Designing a minibinder for a nuclear transport factor 2 family protein

The target is a nuclear transport factor 2 family protein from Marinobacterium.

Target sequence: MSNHITRDLISELELQRYQAMREADTDTLDKLLAADLSYTHSDGVTDSKRSYLQGVQAGKWKYRHIECQDHDIRIFGELAVITGNIQIDVDIEGIATHLNCRFLCIWQQMPDGWKLLAWQACRRLNESQ

Starting binder: GLSPEEREELEEEQEKQWQKYTDFLEDIAEDAAESKDPASSKANRNQLIAAAKGMANDENFEENFEKLKAQR

Folding the sequences together gives this model.
């Protein structure tokens, strides 16, 4: 599969993941996430696949809006590395929060499809001064 | 607080560190993609996970970000 076709597939999977996050659709997220996922939130806390899915199901994070402003997708065989900028409106434990972040994530192709292996975000500098 | 020049310098340093870190992860990913051995493939995958987690623990990156927040 050419890298152009692979990048398009990864972009679509990212959109599917965002939709599943907004809908708290843990069945779809379970299909998209690797068993040994490392999900690091912008506050530095890392969740596993299990703890992330439990948090989504319990309403710990209630995603309202997710906008990937730009990204770059590089394909290295069975791996895809994505870097970019993302804005997220999310209720965290009932508190409305706006996140403006740089992110990096890694997808790996597995026999049953591409899975998100790692997510890492950090807060961008605040420009509202 | 920070002067406009000091803030610009800190933002530039944060961007450089982020770029160096992402370049490092991409190099690991490229090496992993070139591996044909199943045991090496698993080791490379674990290395990628560990490297991605290292971004969250980058003391210099977090320190610079916190300094800018504190100068508000």

All structures and binding outcomes here are computational predictions, and none has been measured.

What does E59L do to the binder, whose loop residue Glu59 makes no lasting contact with the target?

Prediction: The swap is neutral, and the starting design stays. Leucine finds no lasting partner either, so its hydrophobic side chain probably has little to bury itself against.

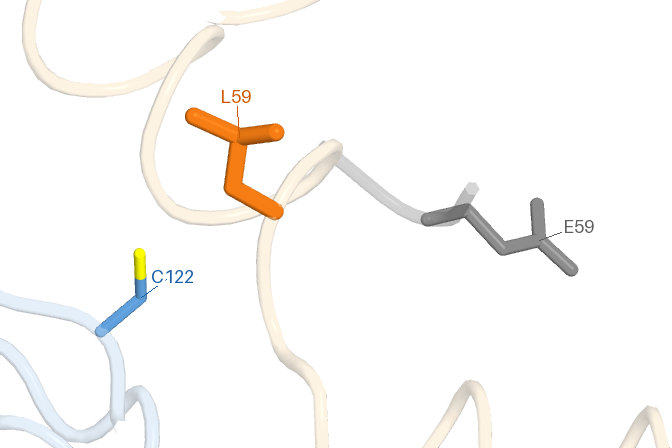
E59L near target Cys122, with the old binder overlaid on the new pose, the old side chain gray, the new one orange and the target residue blue. Throughout, dashed lines are the polar contacts of just the one model drawn; the discussion ignores those that don't recur across predictions.

Binder Arg45, on helix 2, forms a salt bridge with target Asp36, hydrogen-bonds to Gln108 and rests against Gln108 and Leu117. How does R45Y fare?

Prediction: This mutant destabilizes the complex and is dropped. It cannot be placed reliably on the target, but a likely cost is the charge pairing with Asp36, which tyrosine cannot supply.

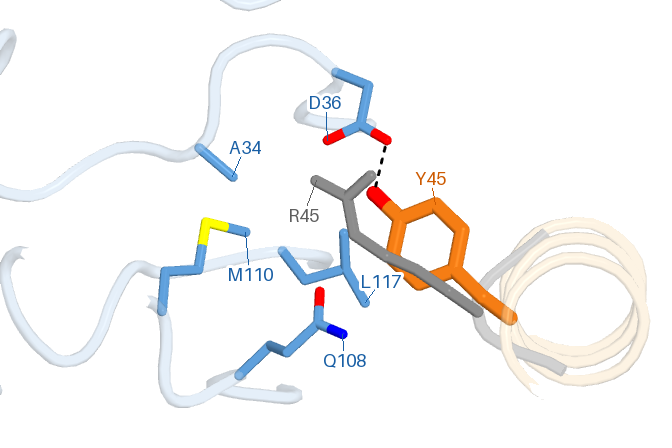
R45Y with target Asp36, Gln108 and Leu117.

What about K53N with A56G? Binder Lys53 lies against target Ser38, and the backbone of Ala56, in a binder loop, hydrogen-bonds to target Gln120.

Prediction: The pair is beneficial, and this mutant becomes the best design so far. Asn53 hydrogen-bonds to Ser38, while Gly56 keeps the backbone bond. A short amide may suit this polar patch, and glycine may relax the loop, but their effects cannot be separated.

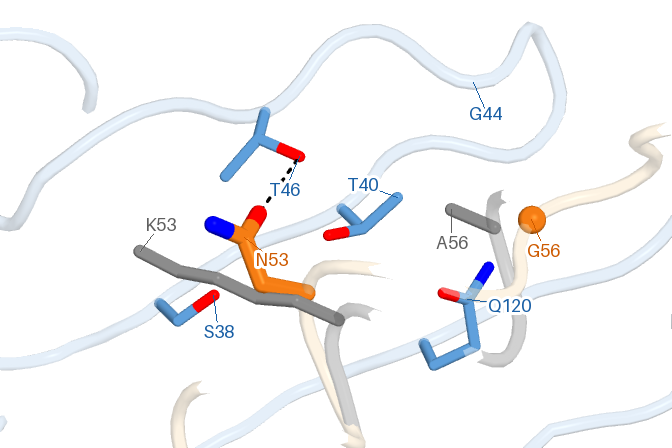
K53N and A56G with target Ser38, Thr40, Thr46 and Gln120.

Binder Glu30, on helix 1, touches target Phe76, while Gly56 bonds through its backbone to target Gln120. What follows from E30R plus G56A?

Prediction: The combination is deleterious, and neither swap is kept. Arg30 still touches Phe76, but Ala56 only grazes target Gly44 and Gln120. Binder Glu11 also loses its bonds to target Arg102 and Leu125. Either swap could be responsible.

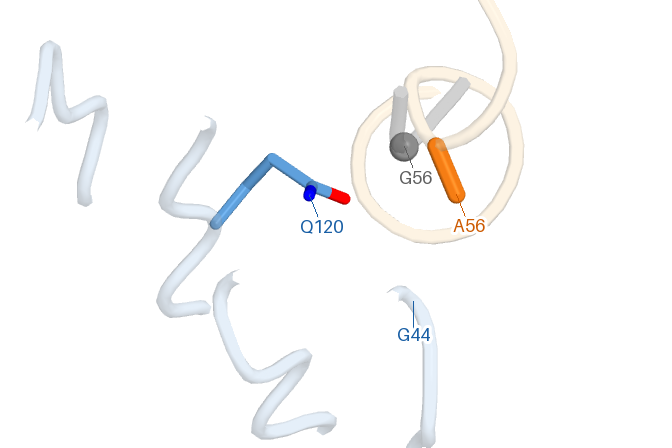
G56A with target Gly44 and Gln120.

Binder Trp18, on helix 1, nestles against target Arg102, Phe103, Leu104, Gln120 and Cys122. What does W18N do?

Prediction: It strongly destabilizes the complex and is discarded. No reliable binding arrangement emerges. Small, polar asparagine presumably cannot cover the surface that the broad indole ring buries.

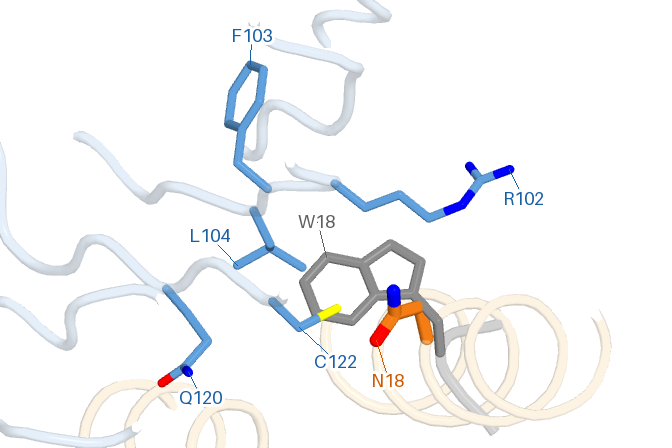
W18N with target Arg102, Phe103, Leu104, Gln120 and Cys122.

How does W18M fare, putting methionine in place of the tryptophan on that same patch?

Prediction: The swap is deleterious, so Trp18 stays. Met18 reaches only target Arg102, although binder Met55 picks up target Phe103 and Leu104. A flexible hydrophobic chain seems a poor substitute for a large, flat ring.

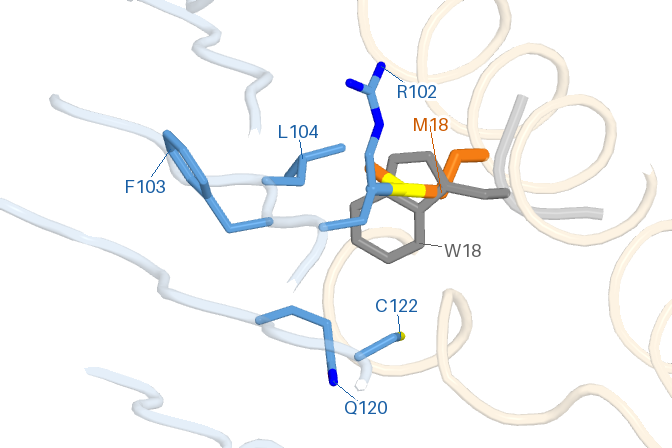
W18M with target Arg102, Phe103, Leu104, Gln120 and Cys122.

Binder Ala32, on helix 1, just brushes target Leu79. What is the effect of A32F?

Prediction: It stabilizes the complex and joins the best design so far. Phe32 settles against Leu79, probably burying hydrophobic surface that alanine is too short to cover.

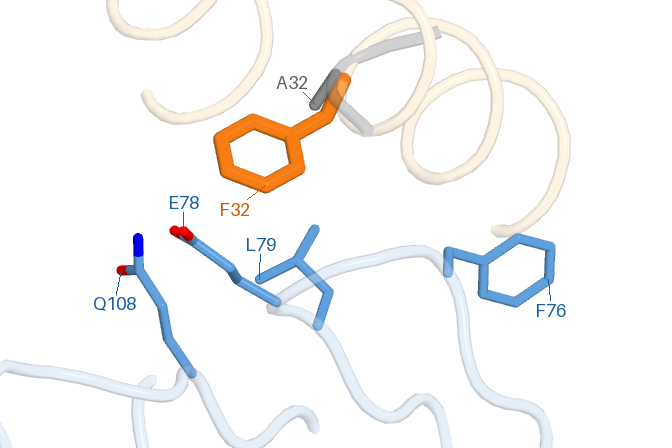
A32F with target Phe76, Glu78, Leu79 and Gln108.

Binder Leu25, also on helix 1, sits against target Leu104. What happens with its isomer, in L25I?

Prediction: The swap is beneficial and is carried forward. Ile25 touches both Val81 and Leu104 on the target, and binder Met55 gains contact with target Leu104 and Gln120, though some other contacts disappear. Branching closer to the backbone may fit these target strands better.

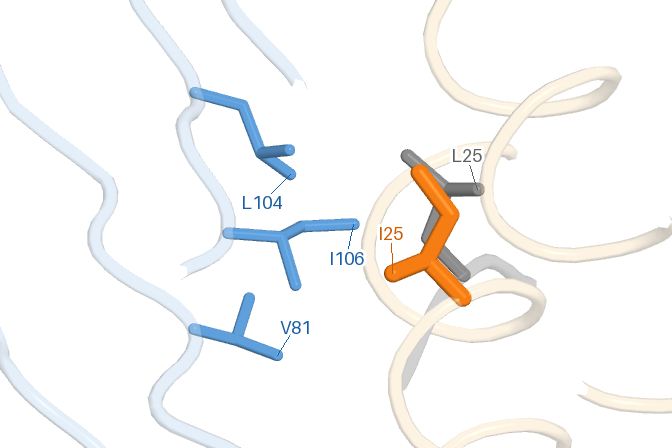
L25I with target Val81, Leu104 and Ile106.

Binder Asn60 sits in a loop with no regular partner on the target. What does N60K do?

Prediction: The effect is neutral, and Asn60 remains. Lysine makes no persistent contact either, so its charge is probably too far from the target to matter.

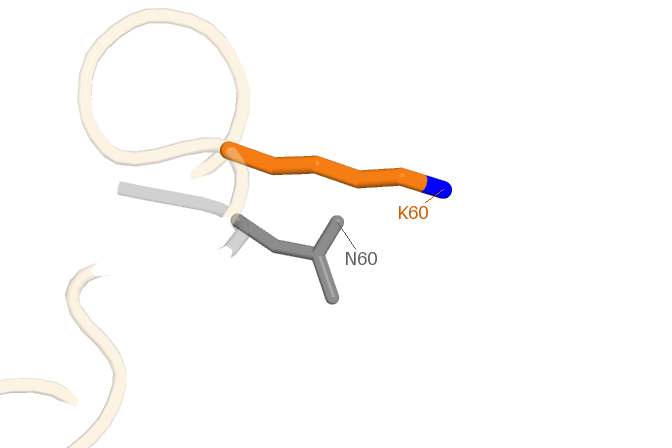
N60K, with no target residue near enough to draw.

Binder Phe32 rests on target Leu79. How does F32L compare?

Prediction: Leucine is deleterious here, and Phe32 is retained. Leu32 still meets Leu79, but contacts shift elsewhere, and binder Asn53 loses a hydrogen bond to target Thr40. The larger ring may cover this spot more fully.

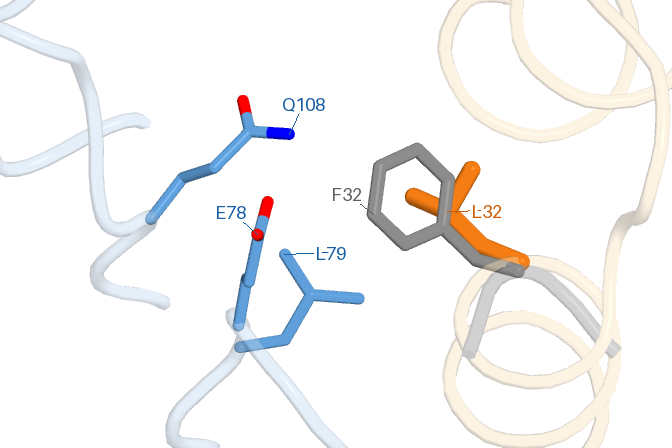
F32L with target Glu78, Leu79 and Gln108.

What about E30R with N46Q? Binder Glu30 leans on target Phe76, while Asn46, on binder helix 2, has no consistent target contact.

Prediction: Together they destabilize the complex, and both are dropped. Arg30 keeps the Phe76 contact and Gln46 gains none. Both mutants containing E30R fare worse, perhaps because it puts positive charge near target Arg74, but neither tests that swap alone.

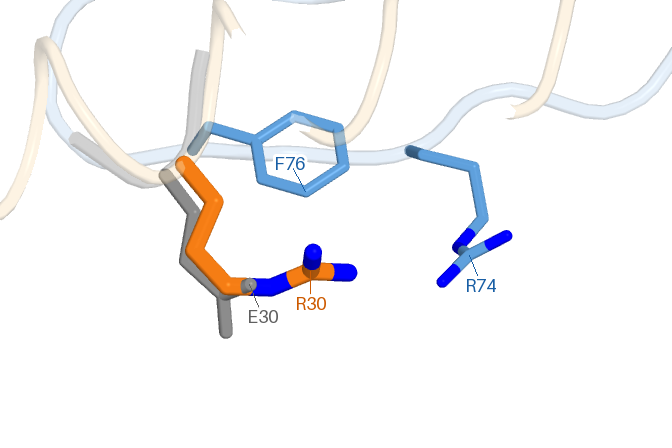
E30R with target Arg74 and Phe76.

Binder Leu10, early in helix 1, touches Leu125 in a target loop. What comes of L10V?

Prediction: This mutant is neutral, leaving the best design so far unchanged. Val10 still reaches Leu125, suggesting that a smaller hydrophobic side chain is enough here.

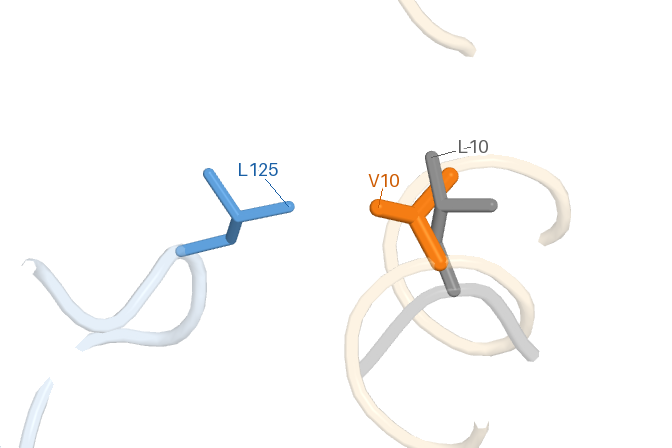
L10V with target Leu125.

Binder Arg45 bonds to target Asp36 and Gln108, and both it and binder Ile49 touch target Leu117. What do R45W and I49W do together?

Prediction: The pair is strongly deleterious and is discarded. Trp45 lies against target Leu79, Gln108 and Leu117, and Trp49 against Ser38 and Leu117. However, the arginine's salt bridge and hydrogen bond are gone, as are the bonds from binder Asn53 to target Thr40 and Thr46. Added bulk apparently cannot replace these polar links.

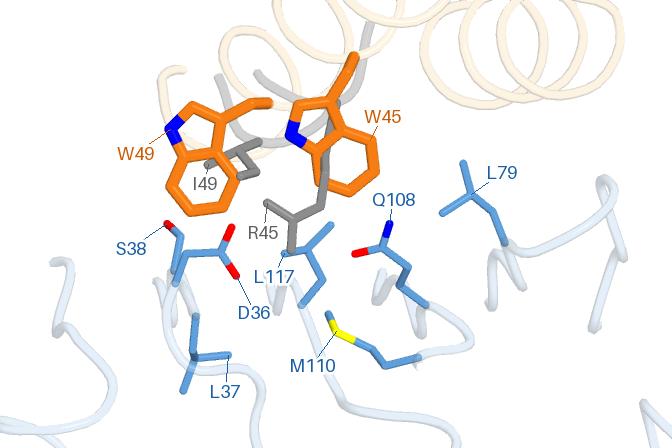
R45W and I49W with target Asp36, Ser38, Leu79, Gln108 and Leu117.

What happens when F32Y adds a hydroxyl to binder Phe32, the ring lying on target Leu79?

Prediction: The swap destabilizes the complex, so Phe32 stays. Tyr32 keeps the Leu79 contact and adds hydrogen bonds to target Glu78 and Gln108, while binder Glu11 loses its bonds to target Arg102 and Leu125. The new bonds may not repay those losses or the cost of stripping water from the hydroxyl.

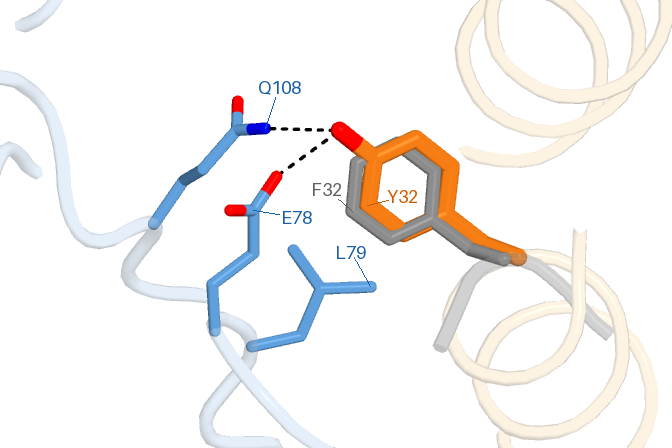
F32Y with target Glu78, Leu79 and Gln108.

On binder helix 1, Gln14 hydrogen-bonds to target Arg102, and Trp18 covers the patch around target Phe103 and Cys122. How does Q14W with W18I fare?

Prediction: The mutant is deleterious and is set aside. Trp14 meets target Arg102, Cys122, Arg123 and Arg124, but Ile18 touches only Cys122, and binder Glu11 loses its salt bridge to Arg102. A tryptophan one turn earlier does not seem to compensate for removing Trp18.

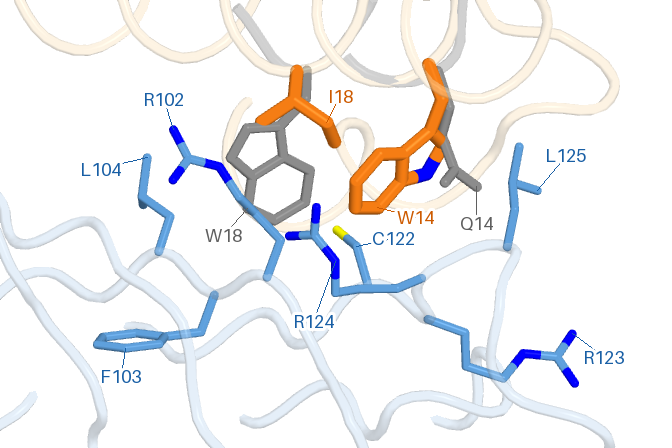
Q14W and W18I with target Arg102, Phe103, Cys122, Arg123 and Arg124.

Binder Ile25 spans target Val81 and Leu104. What does I25S do?

Prediction: Serine destabilizes the complex, and Ile25 is kept. Ser25 hardly reaches Leu104, probably leaving a gap and a polar group on a hydrophobic patch.

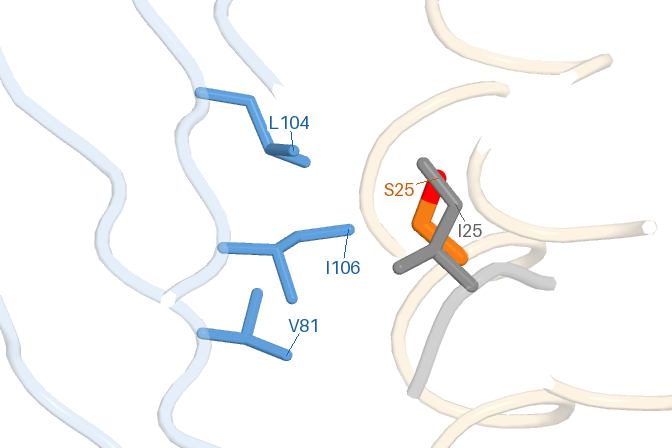
I25S with target Val81, Leu104 and Ile106.

The best design overall carries L25I, A32F, K53N and A56G. It is predicted to form a far more favorable complex than the starting binder, with a confidently modelled interface.

Final binder: GLSPEEREELEEEQEKQWQKYTDFIEDIAEDFAESKDPASSKANRNQLIAAANGMGNDENFEENFEKLKAQR

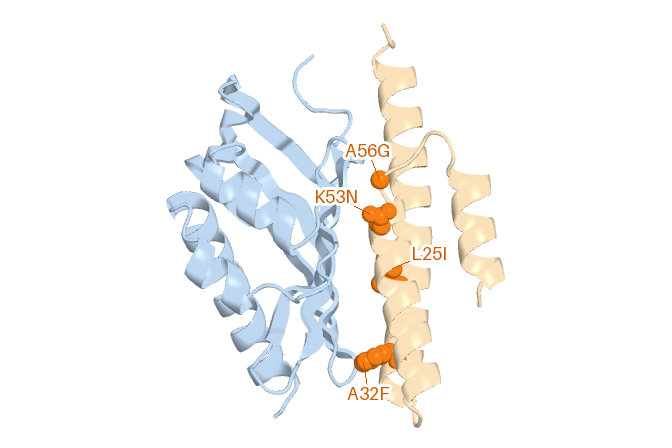
The final complex, with the target pale blue, the binder pale orange and the side chains that differ from the start as orange spheres.

The predictions favor a binder that covers the target's hydrophobic strands with closely fitting side chains. On helix 1, that means tryptophan at 18 for the patch around target Phe103 and Cys122, isoleucine at 25 for target Val81 and Leu104, and phenylalanine at 32 for target Leu79.

Around this core, the favored design has matching polar groups. Binder Arg45 pairs with target Asp36, binder Glu11 and Glu15 with target Arg102, and binder Glu26 with target Arg74. Binder Asn53, favored jointly with Gly56, hydrogen-bonds to target Thr40 and Thr46 in the final model.

The predictions argue against smaller residues at binder position 18, serine at 25, leucine or tyrosine at 32, aromatic rings at 45 and, less certainly, arginine at 30. They show little preference among the residues tried at 10, 59 and 60.